The starting design was an antibody Fv set against an Hpt domain-containing protein from Thiothrix. Its loops lay along the target's C-terminal helix and the short tail after it, and also reached the nearby N-terminus. All the structures here are predictions, and every change in binding was computed from them rather than measured.

Target sequence: MFTTLTEMLGKEAAQRFLTVAQTQLQQYQYDLQAGLQQQDWHTAAIIAHKLSATAHLYDSSTLPDLLALISSQNTEVLQQANFIDKLNQEFQQITSNIYLFIDDYP

Starting design: VH: QITLKESGPTLVKPTQTLTLTCTFSGFSLTTTVGSISWIRQPPGKALEWLALIFGNDRTVNNPSLKSRLTVTKDTSKNQVVLTMTNMDPVDTATYYCARMIRSSGDHYWGQGTLVTVSS VL: DIQMTQSPSSLSTSVGDRVTITCRASQGIDSYLAWYQQKPGKAPKLLIYEATSLQSGVASRFSGSGSGTDFTFTISSLQPEDVATYFCQQLYRVPLTFGQGTKLEIK

Binder residues carry H: for the heavy chain or L: for the light chain, and target residues have no prefix. Numbering runs sequentially along each chain rather than following an antibody scheme.

In CDR-H2, H:Phe54 rested on Ser96, Tyr99 and Leu100 of the helix, with H:Asn56 and H:Arg58 also against Tyr99. H:Gly34 and H:Ser35 in CDR-H1 hydrogen-bonded to Asp103, while H:Arg99 and H:Arg102 in CDR-H3 formed salt bridges with Asp103 and Asp104, respectively. L:Tyr32 and L:Tyr92 covered Met1, and L:Arg93 and L:Val94 met the helix around Gln93. Each round below was compared with the best design up to that point, called the parent.

In round 1, H:Ile101 to Trp likely disfavored complex formation, and by a wide margin. The isoleucine, in CDR-H3, had only grazed Asp103 and Asp104. The variant could not be placed reliably on the target, so its contacts offered no explanation, though an indole ring may simply have been too bulky for this loop. The starting design remained the parent.

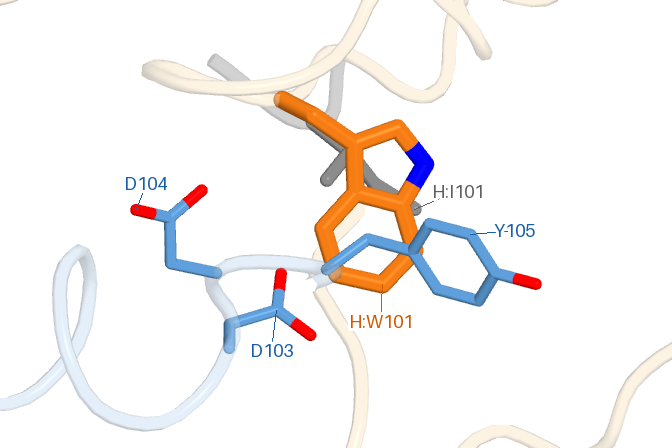
H:Ile101 to Trp beside Asp103, Asp104 and Tyr105, with the old side chain in gray, the new one in orange and target residues in blue. Throughout, dashed lines are the polar contacts of just the one model drawn; only those that persist from model to model count as bonds in the text.

Round 2 combined H:Ser35 to Ala, H:Arg58 to Val and H:Arg102 to Trp, and predicted affinity went down sharply. In the parent, H:Ser35 hydrogen-bonded to Asp103, H:Arg58 leaned on Tyr99, and H:Arg102 lay across Met1 and Leu100 while pairing with Asp104. No dependable pose emerged for the variant. Losing a positive charge beside the acidic tail was a plausible cost, but the three mutations could not be judged separately, and none was kept.

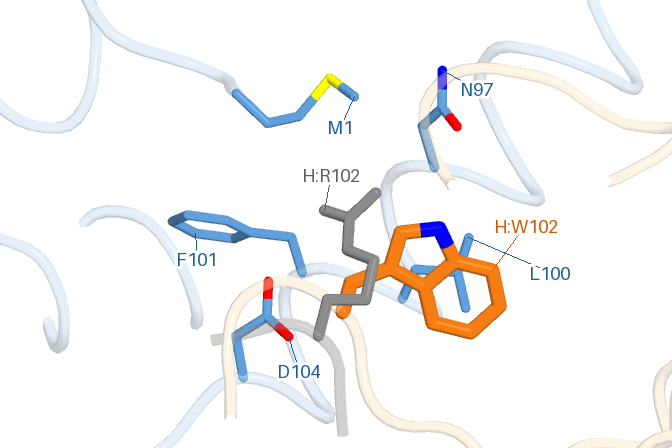
H:Arg102 to Trp, overlaid on the parent's pose near Met1, Leu100 and Asp104.

Round 3 changed L:Val94 to Ser, and modelled affinity was lower than the parent's. This CDR-L3 valine had pressed against Ser96 while its backbone hydrogen-bonded to Gln93. Serine has the same backbone groups but lacks the branched, nonpolar side chain, so lost packing may have been the cause. The variant's pose was too uncertain to confirm that, and valine stayed.

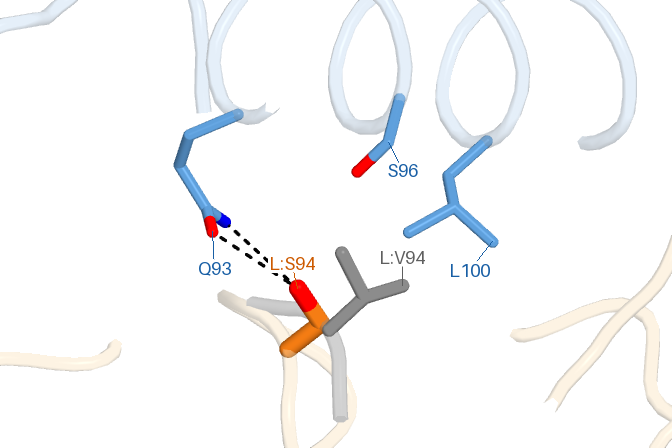
L:Val94 to Ser beside Gln93, Ser96 and Leu100.

In round 4, L:Arg93 to Gln was predicted to strongly favor complex formation. The arginine had formed a salt bridge with Glu90 and lain against the target's Gln93, whereas the glutamine only brushed Gln93, Asn97 and Leu100. Across the interface, CDR-H3 engaged Tyr105: H:Ser103 hydrogen-bonded to its backbone, H:Ser104 settled against it, and H:Asp106 also bonded to it. Meanwhile H:Ser35 lost its hydrogen bond to Asp103, and H:Phe54 drew away from Ser96 and Leu100.

One reading is that the long arginine had held the Fv in a less suitable position, and a shorter, neutral side chain let it shift toward the tail. A salt bridge can be worth less than the fit it prevents. This variant became the parent.

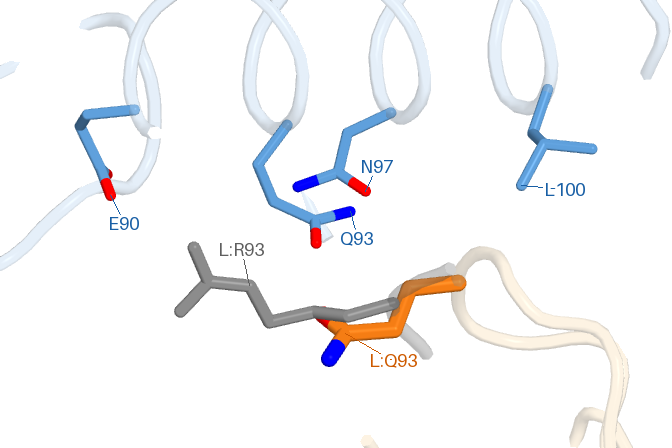
L:Arg93 to Gln with the target's Glu90, Gln93, Asn97 and Leu100.

Round 5 brought H:Val60 to Arg, L:Tyr92 to Ile and L:Val94 to Tyr, and predicted affinity fell steeply. Both valines had been in light contact with the helix around Ser96, and L:Tyr92 had covered Met1. The variant found no convincing pose. Larger side chains might have crowded the helix, or Met1 might have missed its aromatic partner, but the effects were inseparable. The parent was unchanged.

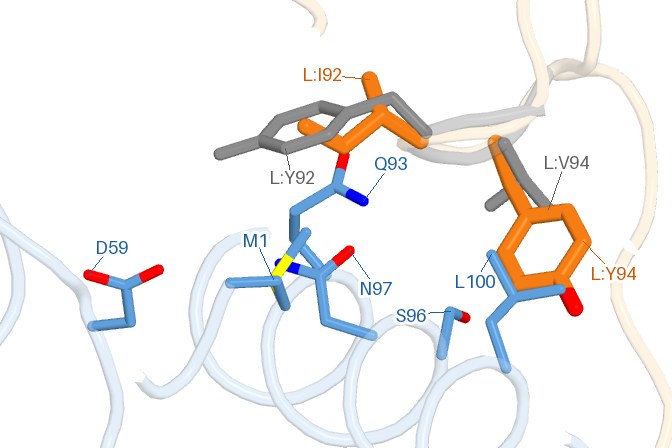
L:Val94 to Tyr and L:Tyr92 to Ile, overlaid on the parent's pose near Met1, Gln93, Ser96 and Leu100.

With H:Ser35 to Thr in round 6, computed affinity was similar to the parent's. The serine by now only skimmed Asp103, and threonine did the same. Elsewhere H:Phe54 regained Leu100 and H:Arg58 hydrogen-bonded to Gln22, while H:Asn56 lost its packing against Tyr99. The extra methyl group seemed to be tolerated without adding much, and it was not carried forward.

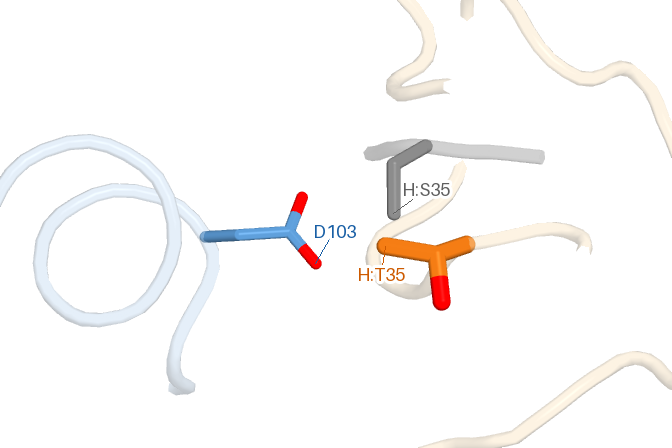
H:Ser35 to Thr next to Asp103.

Round 7 paired H:Val60 to Lys with L:Tyr32 to Arg, which likely made complex formation much less favorable. The valine had sat at the edge of Ser96, and in this parent the CDR-L1 tyrosine hydrogen-bonded to Asp104. An arginine near an aspartate looks attractive, but opposite charges still need a workable geometry, and the variant had no trustworthy pose. Either mutation could have been responsible, and both were dropped.

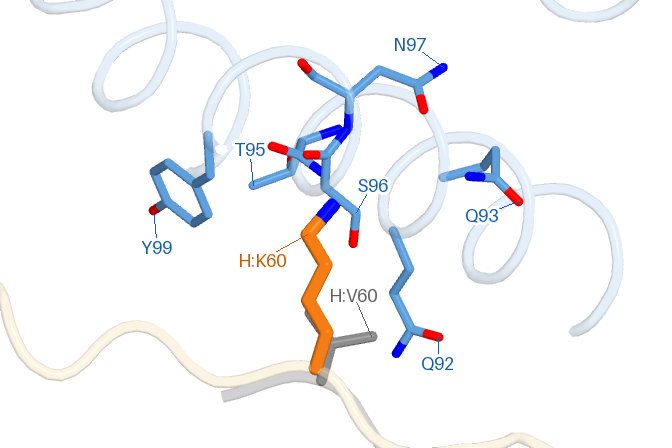
H:Val60 to Lys, overlaid on the parent's pose near Gln92, Ser96 and Tyr99.

Round 8 took H:Gly34 to Asn, and predicted affinity went far down. The glycine's backbone had hydrogen-bonded to Asp103, but the asparagine made only faint contact there. H:Arg99 recovered its salt bridge to Asp103 and H:Arg58 reached Thr95, without making up the difference. Having no side chain probably allowed glycine to bring the loop's backbone close to the aspartate, and it was retained.

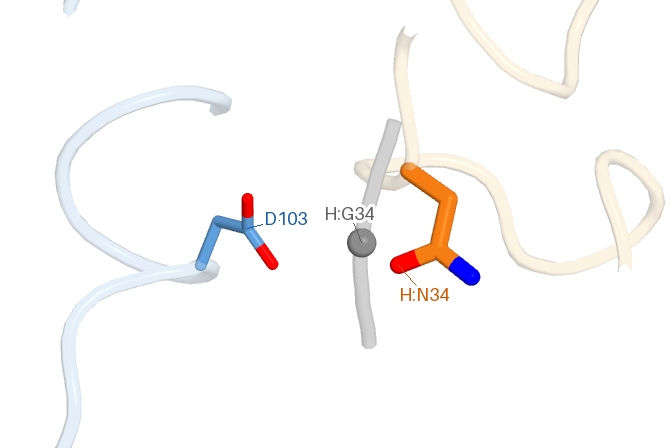
H:Gly34 to Asn next to Asp103.

For H:Ser35 to Tyr in round 9, expected affinity was about level with the parent's. Where the serine had scarcely met Asp103, the ring reached Leu100, and H:Phe54 closed onto that leucine too. In exchange, H:Arg102 lost its packing against Asp104 and H:Asp106 its hydrogen bond to Tyr105. Gains on the helix appeared to cancel losses on the tail, and the parent kept its serine.

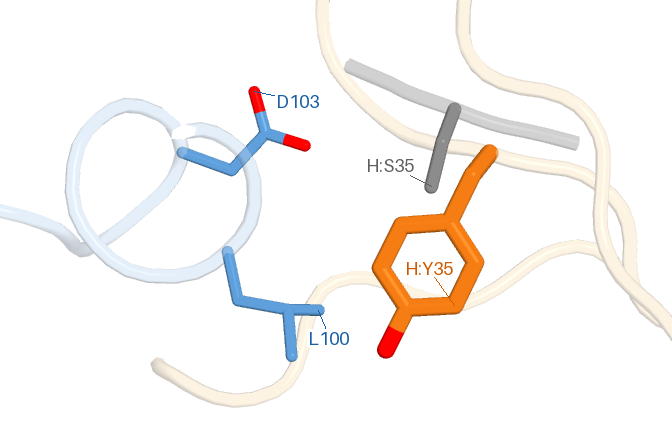
H:Ser35 to Tyr with Leu100 and Asp103.

In round 10, L:Gln93 to Tyr was predicted to heavily disfavor complex formation. Locally the tyrosine did more than the glutamine, lying against Met1 and Asn97 and hydrogen-bonding to Asp59. H:Phe54 and H:Val60 also gained packing on the helix. However, the hydrogen bonds from H:Ser103 to Tyr105 and from L:Tyr32 to Asp104 disappeared, as did the packing of H:Asn56 against Tyr99. Taken with the arginine result, this suggested that a large side chain here made its own contacts at the expense of those with the tail. Glutamine stayed.

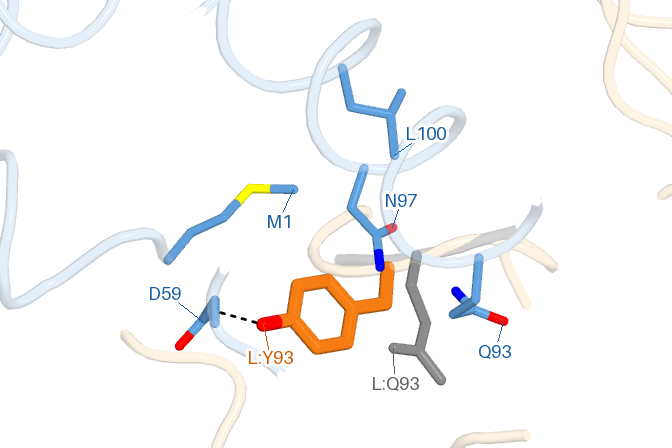
L:Gln93 to Tyr with Met1, Asp59 and Asn97.

Round 11 joined H:Gly34 to Ile with L:Tyr32 to Arg, and predicted affinity dropped a long way. The original residues had hydrogen-bonded to Asp103 and Asp104, respectively, and the variant's position on the target was unresolved. A branched side chain replacing the glycine would fit the trouble seen with asparagine, but the arginine could also have contributed. Neither was kept.

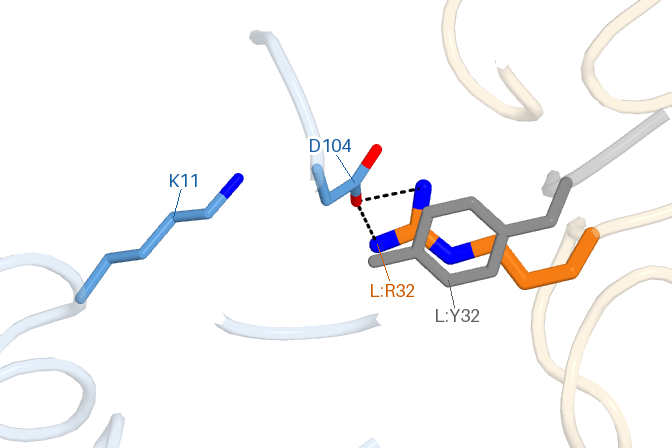
L:Tyr32 to Arg with Lys11 and Asp104.

Round 12 changed L:Asp30 to Phe, and modelled affinity was far lower than the parent's. This CDR-L1 aspartate had hydrogen-bonded to the backbone of Met1, which a phenylalanine side chain cannot do. Losing that polar anchor was a reasonable explanation, although no reliable pose showed where the ring went. The aspartate remained.

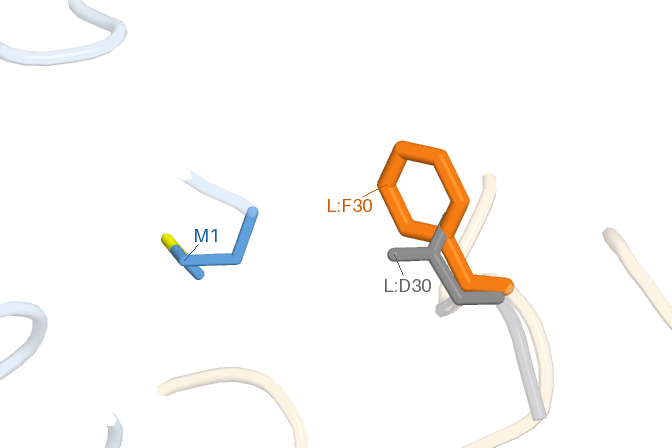
L:Asp30 to Phe, overlaid on the parent's pose beside Met1.

In round 13, H:Val33 to Gly likely disfavored complex formation. The valine had rested against Asp103, and glycine hardly reached it. Besides removing that surface, a second glycine next to H:Gly34 may have left CDR-H1 too flexible. The parent kept its valine.

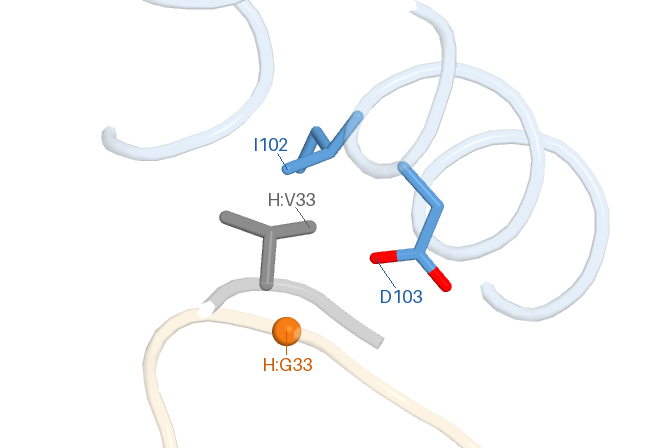
H:Val33 to Gly with Ile102 and Asp103.

Round 14 combined H:Arg58 to Tyr with L:Asp30 to Glu, and predicted affinity went up. The arginine had leaned only on Tyr99, whereas the tyrosine spread across Thr95, Ser96 and Tyr99, and H:Phe54 again met Leu100. The glutamate preserved the hydrogen bond to the Met1 backbone, though it came close to the like charge of Asp59. Broader aromatic coverage of the helix was a plausible benefit, but neither mutation was tested alone. Both passed into the new parent.

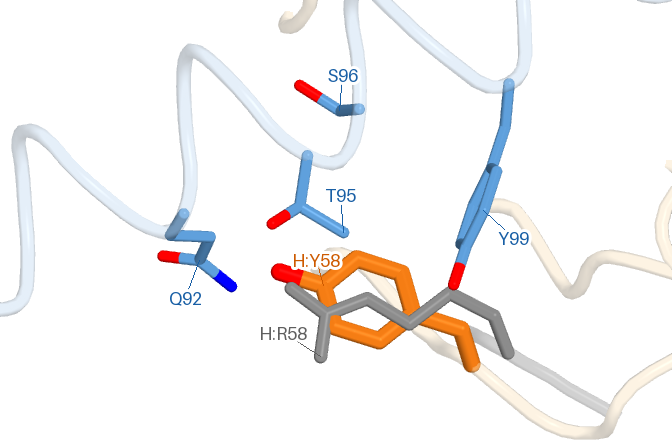
H:Arg58 to Tyr with Gln92, Thr95, Ser96 and Tyr99.

With L:Glu30 to Arg in round 15, computed affinity was lower than the parent's. Reversing the charge removed the like-charge pairing with Asp59, but the arginine hydrogen-bonded to Thr3 in place of the Met1 backbone. H:Ser103 also traded its packing against Asp104 and its bond to Tyr105 for hydrogen bonds to Asp104. Alongside the phenylalanine result, this pointed to a preference for an acidic side chain at the target's N-terminus. Glutamate stayed.

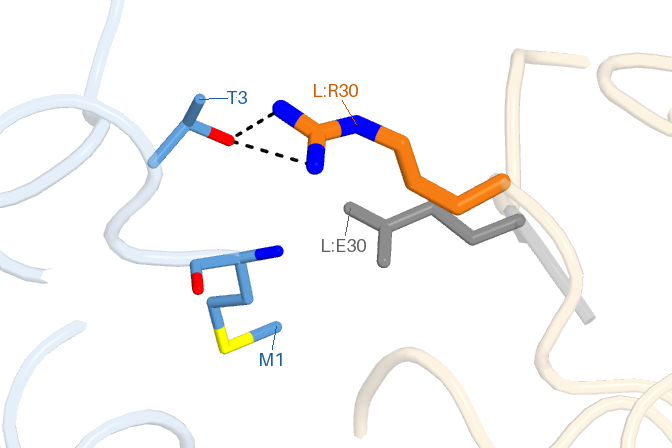
L:Glu30 to Arg with Met1 and Thr3.

Round 16 introduced H:Thr32 to Ser, H:Arg99 to Lys and L:Tyr32 to Phe, which together likely favored complex formation. The threonine had lain against Tyr99 and the arginine had brushed Asp103, but neither replacement kept a steady contact with the target. L:Phe32 settled against Asp104, which the tyrosine only grazed in this parent. L:Val94 regained its packing against Ser96, L:Glu30 was no longer close to Asp59, and L:Gln93 eased off the target's Gln93. These conservative changes may have refined the overall fit, though none could be credited individually. All three were kept.

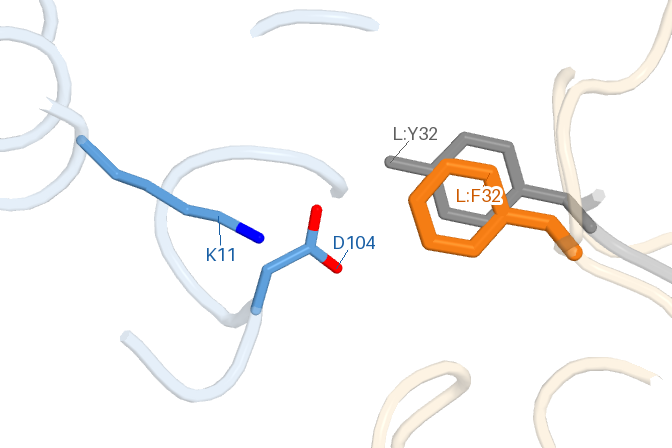
L:Tyr32 to Phe with Lys11 and Asp104.

The round 16 variant ranked best overall, with a confidently modelled interface and predicted binding far better than the starting design's. It carried H:Thr32 to Ser, H:Arg58 to Tyr, H:Arg99 to Lys, L:Asp30 to Glu, L:Tyr32 to Phe and L:Arg93 to Gln.

Final design: VH: QITLKESGPTLVKPTQTLTLTCTFSGFSLTTSVGSISWIRQPPGKALEWLALIFGNDYTVNNPSLKSRLTVTKDTSKNQVVLTMTNMDPVDTATYYCAKMIRSSGDHYWGQGTLVTVSS VL: DIQMTQSPSSLSTSVGDRVTITCRASQGIESFLAWYQQKPGKAPKLLIYEATSLQSGVASRFSGSGSGTDFTFTISSLQPEDVATYFCQQLYQVPLTFGQGTKLEIK

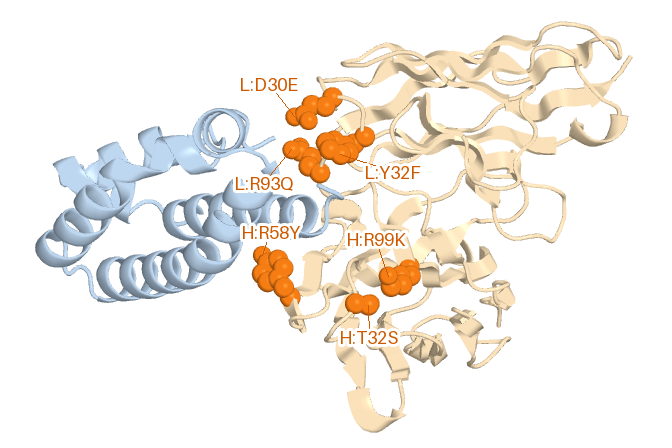
The whole final complex, with the target in pale blue, the binder in pale orange and the side chains that differ from the start as orange spheres.

For this target, the predictions favored a binder that held the helix, the acidic stretch at its end and the N-terminus together. On the helix, that meant aromatic rings, H:Phe54 and H:Tyr58, over Thr95, Ser96, Tyr99 and Leu100, supported by a hydrogen bond from H:Asn56 and the compact, nonpolar L:Val94. At Asp103, it meant packing from H:Val33 and the unobstructed backbone of H:Gly34. Asp104 was met by the positive charge of H:Arg102 and the ring of L:Phe32, with the small, polar H:Ser103 bonding to the Tyr105 backbone. At Met1, the best design placed the acidic L:Glu30 and the aromatic L:Tyr92.

The predictions preferred the modest, neutral L:Gln93 to arginine or tyrosine, and were indifferent to threonine or tyrosine in place of H:Ser35. They argued against adding a side chain at H:Gly34, putting tryptophan at H:Ile101, trimming H:Val33 or L:Val94, or giving up the acid at L:Glu30. Long, positive side chains at H:Val60 or L:Phe32 also fared poorly, though only combinations were tested. Above all, the predictions favored preserving the fit around Asp103, Asp104 and Tyr105 over collecting extra contacts elsewhere.